Researcher: The target is an XRE-family helix-turn-helix domain DNA-binding transcriptional regulator from Jiangella.

Target sequence: MVSAAEHPEWKRGEQIYLRERDAPWRVDEVYKDTGAFVRLSRVEPDGGVGRLRVRIEVLRAYMRAISRPQPERGVQGEFGYRLRATRVGRDISQSELAPLAGLHWTALGHIEAGRRNTSLRVLYDLADALDVAPSELLP

Starting nanobody: DVQLQASGGGSVQAGGSLRLSCVASQNGVLIYTMGWYRQVPGSQRERVALIEGIKETYAGSVEGRFTISRDNAKNSIYLQMNNLKPEDSAVYYCRAVRGGEYWGQGTQVTVSS

Co-folded model of the target and the binder:
Amino acid sequence: MVSAAEHPEWKRGEQIYLRERDAPWRVDEVYKDTGAFVRLSRVEPDGGVGRLRVRIEVLRAYMRAISRPQPERGVQGEFGYRLRATRVGRDISQSELAPLAGLHWTALGHIEAGRRNTSLRVLYDLADALDVAPSELLP
Amino acid sequence: DVQLQASGGGSVQAGGSLRLSCVASQNGVLIYTMGWYRQVPGSQRERVALIEGIKETYAGSVEGRFTISRDNAKNSIYLQMNNLKPEDSAVYYCRAVRGGEYWGQGTQVTVSS
Repeated sequence: MVSAAEHPEWKRGEQIYLRERDAPWRVDEVYKDTGAFVRLSRVEPDGGVGRLRVRIEVLRAYMRAISRPQPERGVQGEFGYRLRATRVGRDISQSELAPLAGLHWTALGHIEAGRRNTSLRVLYDLADALDVAPSELLP
Repeated sequence: DVQLQASGGGSVQAGGSLRLSCVASQNGVLIYTMGWYRQVPGSQRERVALIEGIKETYAGSVEGRFTISRDNAKNSIYLQMNNLKPEDSAVYYCRAVRGGEYWGQGTQVTVSS
């Protein structure tokens, strides 16, 4: 279970970002008692209203993952951040993703932490497994 | 290439519950965008619930009564349908998006008043 200490709770009216380059979502409701979830909304580019429901435990895990301090540097650290944010936002574990790129999950963990470099082949395999263009993962 | 198998449909009386399941193919791909749609003959297919990673989206007519969930280990999604109403009667289709769009064959849900 993800600790609440890193984001103890959300409040109605609060805005949160679920992706780095996406419009924010407004917190409409927070239901804590049964099947705890947050209801979110935003105005979409076409003028319509997007509405989402996210389980609180999942949102806490996601927000923690995207809020980790960036490594002090470079391409490796930024790639690791983008990779982790994409993977967690898709609700995929390291042990689920890593084999699809020919990696052990611990190697994927090191890559996401910016502690290990990756090849173009692994980049391509990770992007394909996550169903994104490689440019989404590159700084 | 993704193949989807939906199941769990059936007949229930109003107020009852059903749980639909959809299993995606085992060809070594992960599908992060999946959902449920339904169709009554003579009408357009409508989105019922969508799951995109951590995000769940519901049609207004089912919000509060239906819950979509995912099991990545089984590459499956589920739709828990509670407090069913006769207007929920339809063929329910599972949909997945992975490069392209894929549909299951559908499973009939019939709710008697």

Modeller: All structures and outcomes here are computed predictions, untested by experiment.

Researcher: The first round is I54W in CDR2, numbering sequentially along each chain. Ile54 rests against the target's Val58, Tyr62 and Gly89, with a backbone hydrogen bond to Gly89. Which way does affinity shift?

Modeller: Downward; predicted affinity drops, so the starting design remains our template, the best so far. The variant has no reliable placement on the target. Tryptophan may be too bulky for this helical patch.

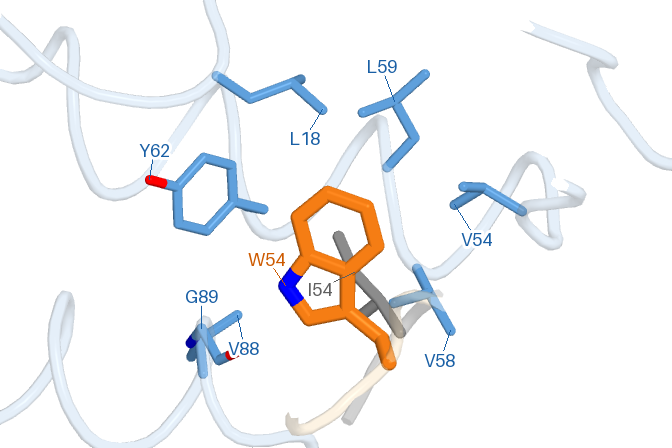
I54W beside target Val58, Tyr62 and Gly89, with the old side chain gray, the new one orange and target residues blue. Only one of the repeated predictions is pictured each time, with dashes for its possible hydrogen bonds; only those that persist from model to model count as bonds in the text.

Researcher: G28D replaces a CDR1 glycine that just grazes target Leu100. Is it beneficial, detrimental or neutral?

Modeller: Detrimental, by prediction, and the binding geometry becomes uncertain. A carboxylate may be a poor neighbour for leucine, or the loop may need glycine's flexibility.

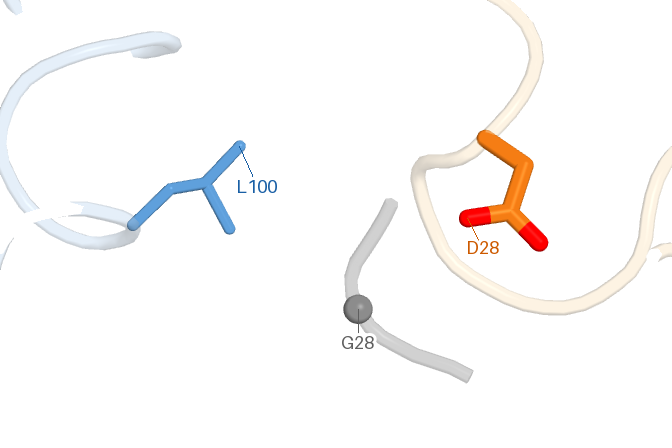
G28D overlaid on the template's pose, near target Leu100.

Researcher: In CDR2, Lys55 lies against target Leu52. What is the verdict on K55F?

Modeller: Beneficial in the prediction, and it becomes the template. Phe55 keeps target Leu52 and adds Leu18 and Val54, although the binder's Ile54 stops packing against target Gly89. An uncharged ring probably suits this hydrophobic cluster better than lysine does.

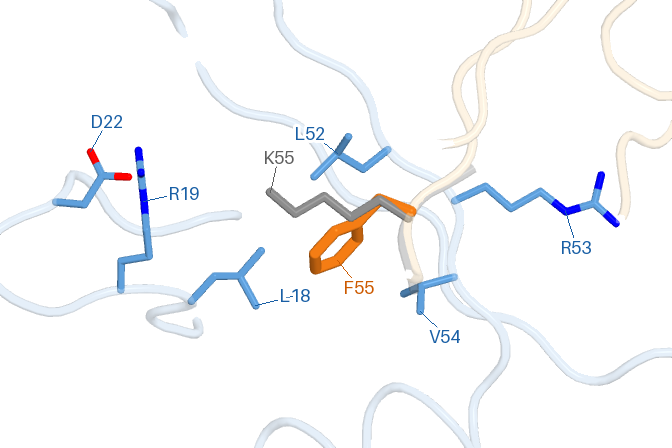
K55F among target Leu18, Leu52 and Val54.

Researcher: Gly53 in CDR2 only brushes target Gly89, Arg90 and Asp91. Is there any binding penalty from G53D?

Modeller: None; it's a predicted bonus, and Asp53 joins Phe55 in the template. It lies against target Arg90 and forms a salt bridge with it. Elsewhere, the binder's Tyr32 gains contact with target Asp131, its Ile54 regains target Gly89, and its Arg70 hydrogen-bonds to the backbone of target Arg90. Both the charge pairing and these adjustments may contribute.

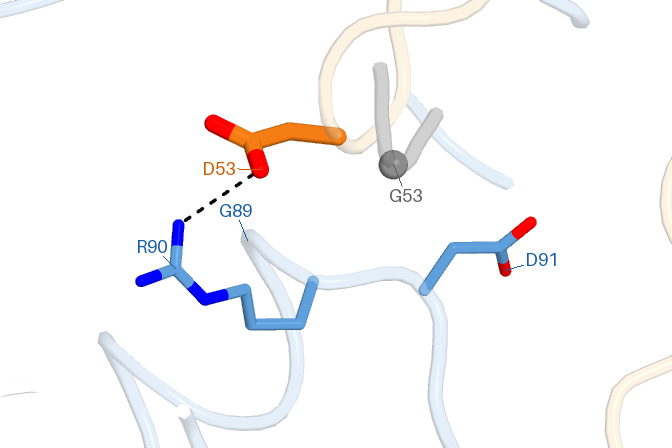
G53D beside target Gly89, Arg90 and Asp91.

Researcher: Next is L30R+Y32V+R98D. In CDR1, Leu30 touches target Ile92 and Leu100, while Tyr32 touches target Arg90, Ala129, Leu130 and Asp131 and hydrogen-bonds to the Ala129 backbone. In CDR3, Arg98 pairs with target Asp128 and leans on Asp131. How does this variant fare against the template?

Modeller: It is predicted to fare far worse, with no dependable complex. It puts a charge by hydrophobic residues, removes a ring and sets an acid against acids. Any of these could hurt, and this round cannot separate them.

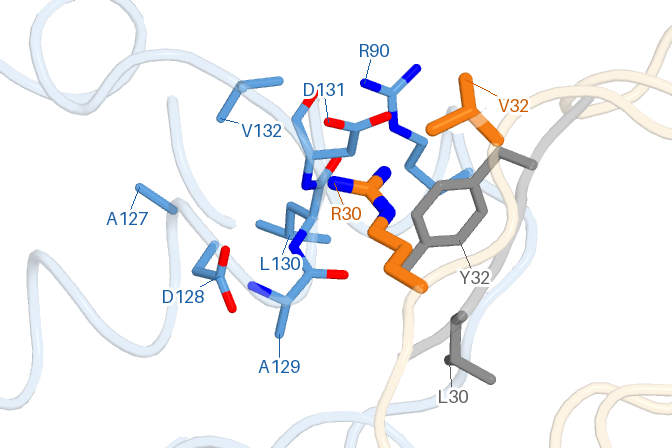
Y32V and L30R overlaid on the template's pose, with target Arg90, Ala129, Leu130 and Asp131.

Researcher: R98N alone replaces that CDR3 arginine, which holds target Asp128 through both a salt bridge and a hydrogen bond to its backbone. Would ordering it give me a better binder?

Modeller: No, a much worse one is expected, and no convincing bound arrangement emerges. Asparagine is shorter and neutral, so it probably cannot stand in for arginine at this acidic patch.

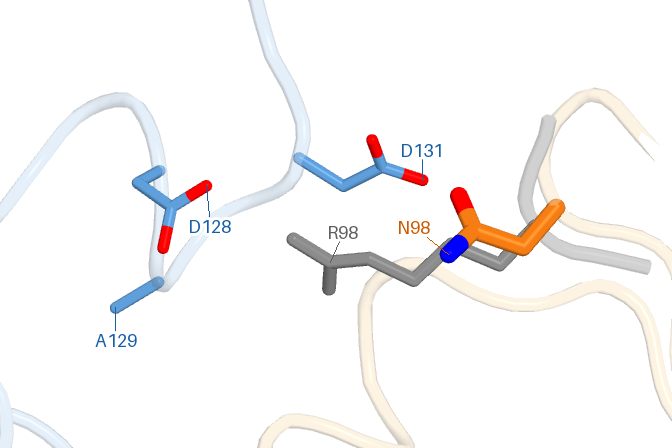
R98N overlaid on the template's pose, near target Asp128 and Asp131.

Researcher: Thr57 in CDR2 sits against target Leu52. In which direction does T57E move affinity?

Modeller: Downward; modelled affinity falls. Glu57 makes only glancing contact with target Arg51, and the binder's Glu56 loses its packing against target Arg53. A long, charged side chain seems less able than compact threonine to settle against the leucine on this strand.

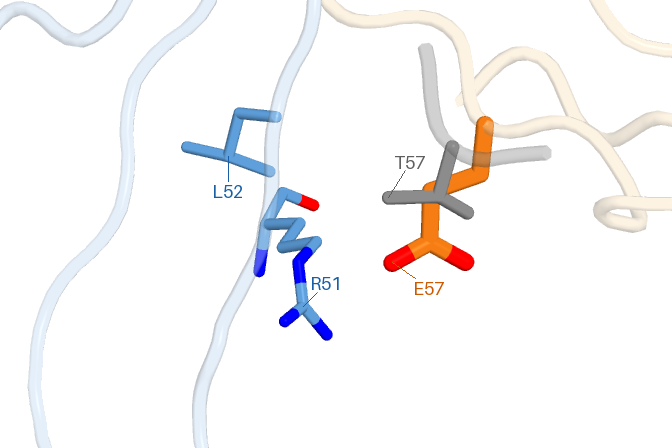
T57E beside target Arg51 and Leu52.

Researcher: Y32E replaces the CDR1 tyrosine that contacts target Arg90 and the stretch from Ala129 to Asp131. Which label fits: beneficial, detrimental or neutral?

Modeller: Strongly detrimental in the prediction, which cannot place the binder reliably. Glutamate could in principle pair with target Arg90, but losing the ring and approaching target Asp131 with a like charge probably outweigh that.

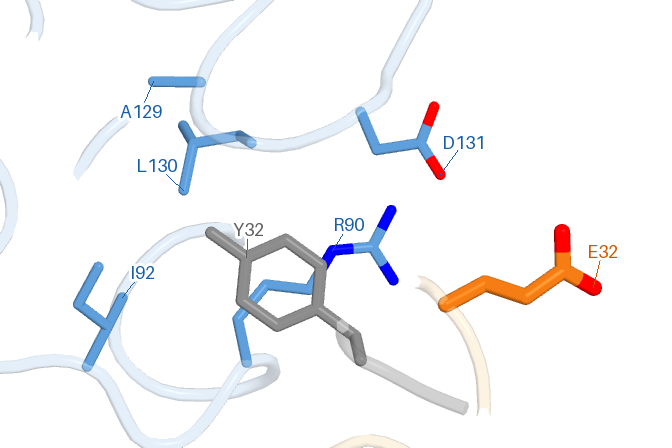
Y32E overlaid on the template's pose, with target Arg90, Leu130 and Asp131.

Researcher: The binder's Ile54 now contacts target Val54, Val58, Tyr62, Gly89 and Asp91, and keeps its backbone hydrogen bond to Gly89. Your verdict on I54P?

Modeller: Detrimental by a large predicted margin, with the docking unresolved. Proline lacks an amide hydrogen and restricts the backbone, so it may disrupt the hydrogen bond as well as the hydrophobic fit.

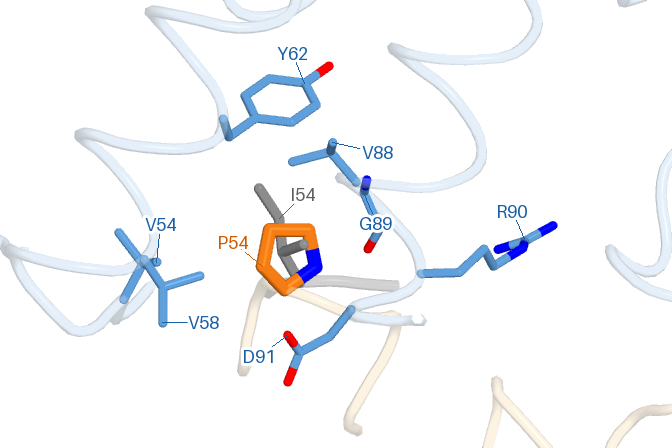
I54P among target Val54, Val58, Tyr62 and Gly89.

Researcher: R98S returns to the CDR3 arginine beside target Asp128 and Asp131. Does it carry a binding penalty?

Modeller: Yes, a heavy predicted penalty, and no trustworthy complex. Serine and asparagine both fare badly here, which suggests that polarity is insufficient and the site needs arginine's charge, its reach or both.

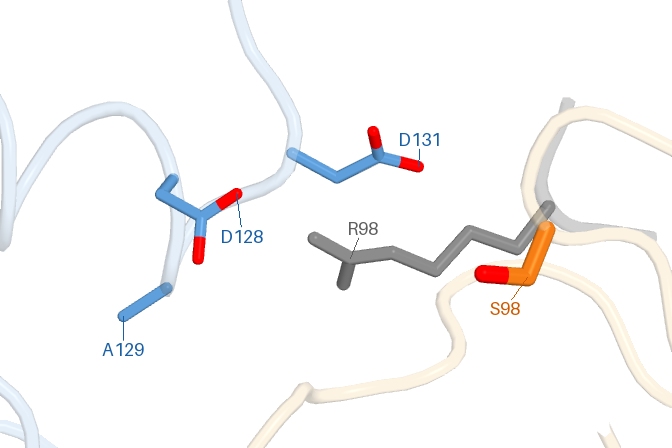
R98S overlaid on the template's pose, near target Asp128 and Asp131.

Researcher: F55K restores the original CDR2 lysine where phenylalanine covers target Leu18, Leu52 and Val54. How does it compare with the template?

Modeller: It fares far worse in the prediction, and its position on the target is uncertain. That fits a preference for a hydrophobic side chain. Still, the starting design docks with lysine and differs from this variant only at binder position 53, so the contacts don't explain the size of the drop.

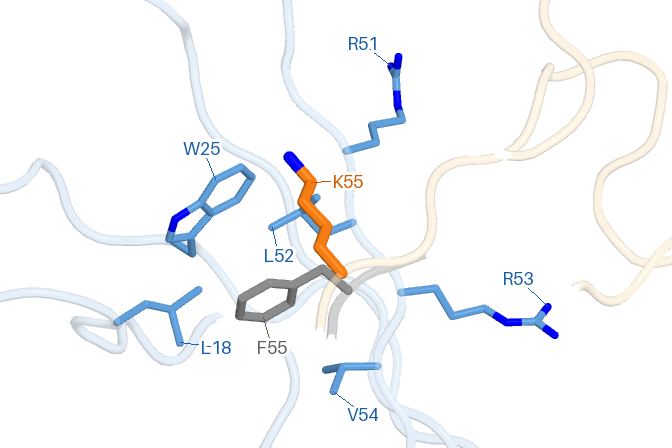
F55K overlaid on the template's pose, with target Leu18, Leu52 and Val54.

Researcher: Y32N puts a small amide in place of the CDR1 ring lying against target Arg90 and Leu130. Would that give me a better binder?

Modeller: No, the prediction is a much worse binder with no well-defined placement. Asparagine is neutral, so charge repulsion alone is unlikely to explain the losses at this position. The missing ring is a common factor.

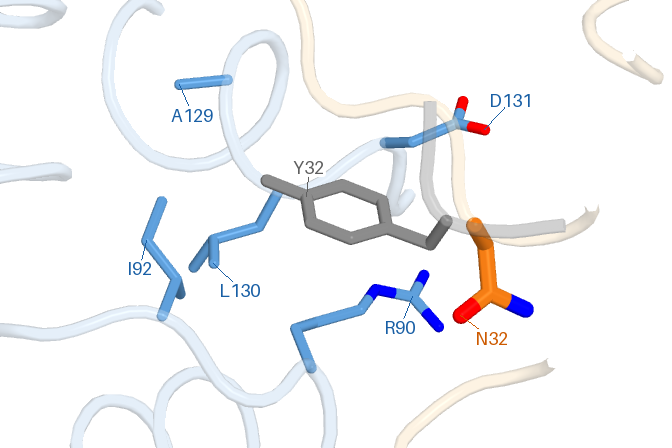
Y32N overlaid on the template's pose, with target Arg90, Ala129 and Leu130.

Researcher: Y32G removes that side chain entirely from beside target Arg90, Ala129, Leu130 and Asp131. Where does affinity go?

Modeller: Sharply downward, as computed, again without a credible bound structure. Glycine offers no side chain for packing and may also loosen CDR1.

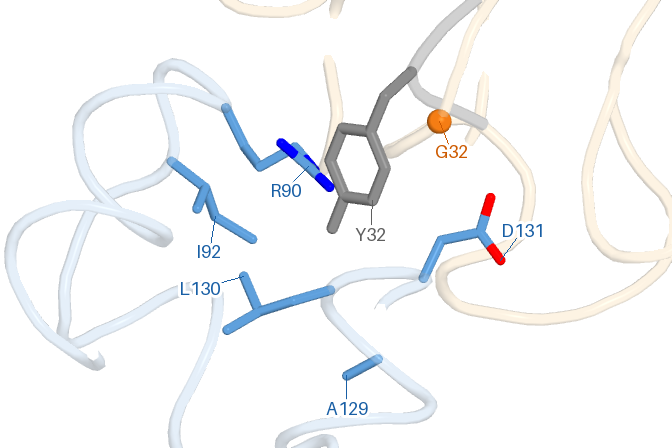
Y32G beside target Arg90, Ala129, Leu130 and Asp131.

Researcher: Gly99 in CDR3 has no consistent contact with the target. Would you call G99R beneficial, detrimental or neutral?

Modeller: Beneficial, according to the prediction, so the template now carries G53D+K55F+G99R. Arg99 forms salt bridges with target Asp128 and Asp131. It probably helps by bringing another long, positive side chain to the acidic patch that the binder's Arg98 already engages.

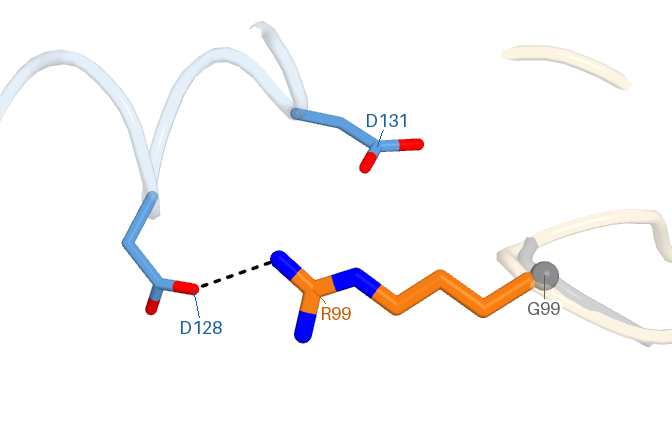
G99R beside target Asp128 and Asp131.

Researcher: Now Y32F+D53G+F55L. The binder's Tyr32 touches target Arg90, Leu130 and Asp131 and hydrogen-bonds to the Ala129 backbone. Its Asp53 pairs with target Arg90, and its Phe55 covers target Leu18, Leu52 and Val54. What is the verdict?

Modeller: Beneficial as modelled, and all three replacements enter the template. Phe32 contacts target Arg90, Ile92 and Leu130, without the hydrogen bond. Gly53 gives up the salt bridge and only skims the target, while Leu55 keeps just target Leu52.

These contacts don't readily explain the gain, and no single replacement can take the credit. They do suggest that the tyrosine hydroxyl and the Asp53 salt bridge are dispensable in this combination.

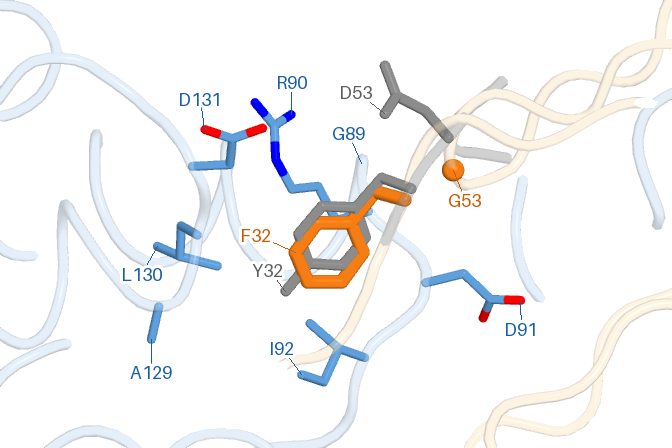
Y32F and D53G with target Gly89, Arg90, Ile92 and Leu130.

Researcher: Consider G28F+I54V+E56D. The binder's Gly28 lightly touches target Leu100, and its Ile54 occupies the patch around target Val58, Tyr62 and Gly89. Its Glu56 lies along target Arg53, with a hydrogen bond between their backbones. Is there a cost to binding?

Modeller: Yes, a large predicted cost, and the binder has no settled position. Phenylalanine might crowd CDR1, while valine and aspartate each shorten a contacting CDR2 side chain. Their individual effects cannot be told apart.

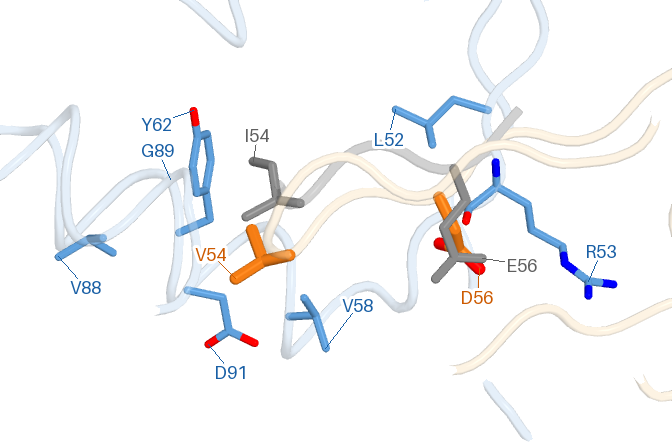
I54V and E56D with target Arg53, Val58, Tyr62 and Gly89.

Researcher: Ile31 in CDR1 makes no lasting target contact. How does I31R fare against the template?

Modeller: Far worse, by prediction. Arg31 gains a salt bridge to target Asp128, and the binder's Arg70 gains a hydrogen bond to the backbone of target Asp91. However, the binder's Phe32 loses its contacts with target Arg90, Ile92 and Leu130. The arginine may shift CDR1, trading valuable aromatic packing for a less useful charge pair.

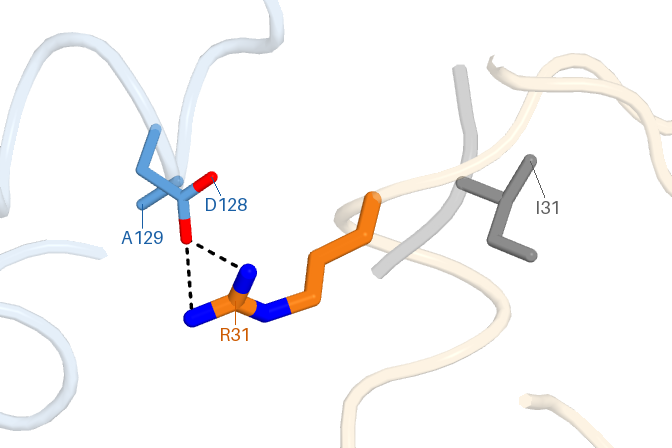
I31R beside target Asp128 and Ala129.

Researcher: Glu52 in CDR2 has only a faint contact with target Gly89. Would ordering E52W improve on what I have?

Modeller: No, a much worse binder is expected. Trp52 finds no stable partner on the target. The contacts leave the loss unexplained, though a bulky ring might disturb the shape of CDR2.

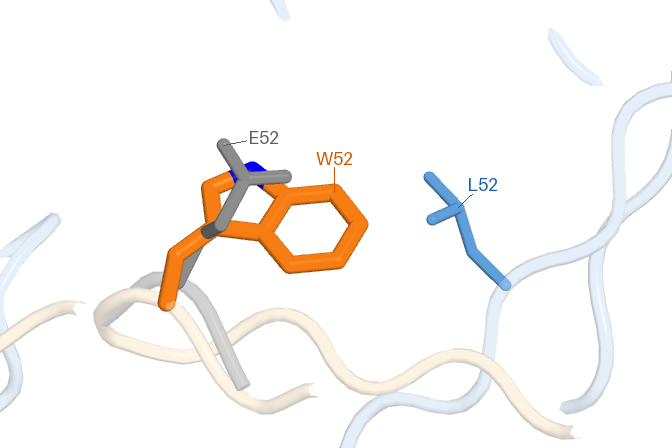
E52W with target Leu52.

Researcher: Which design comes out best overall?

Modeller: The template carrying Y32F+K55L+G99R relative to the start, with position 53 back to glycine. It is predicted to be far better than the starting nanobody, and its interface is modelled with confidence.

Final sequence: DVQLQASGGGSVQAGGSLRLSCVASQNGVLIFTMGWYRQVPGSQRERVALIEGILETYAGSVEGRFTISRDNAKNSIYLQMNNLKPEDSAVYYCRAVRRGEYWGQGTQVTVSS

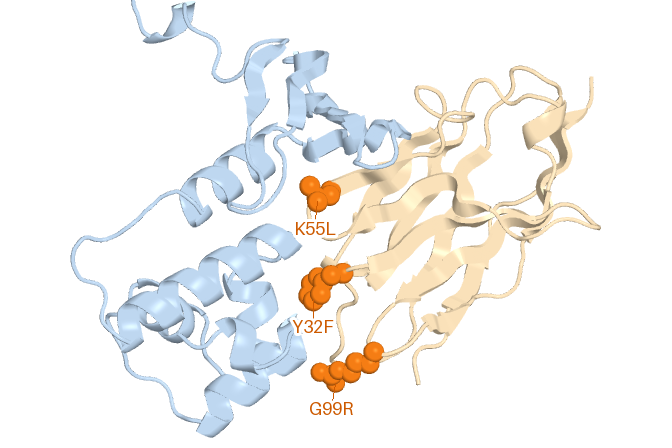
The whole final complex, with the target pale blue, the binder pale orange and the side chains that differ from the start as orange spheres.

Researcher: What does this target want from a binder?

Modeller: The predictions favor hydrophobic contacts from CDR1 and CDR2, together with positive charge in CDR3. Binder position 32 favors an aromatic ring against target Arg90, Ile92 and Leu130. Position 54 favors isoleucine against target Val58 and Tyr62, with its backbone bonded to Gly89. Position 55 suits a hydrophobic residue, leucine or phenylalanine, over target Leu52. Arginines at binder positions 98 and 99 match the target's Asp128 and Asp131.

The modelled interface also includes binder Leu30 against target Ile92 and Leu100, and binder Glu56 and Tyr58 along target Arg53. From the framework, Glu63 reaches target Arg39, Arg70 reaches target Arg90, and Asn72 reaches target Asp91 and Glu96. None of these is varied alone, so their preferences are less certain.

On the binder, the predictions argue against small or polar substitutes for the ring at 32, tryptophan or proline at 54, lysine at 55 and losing the arginine at 98. They also disfavor aspartate at 28, glutamate at 57, arginine at 31 and tryptophan at 52. Positions with little target contact are therefore not automatically free to change, and a new salt bridge appears most useful when the existing packing survives.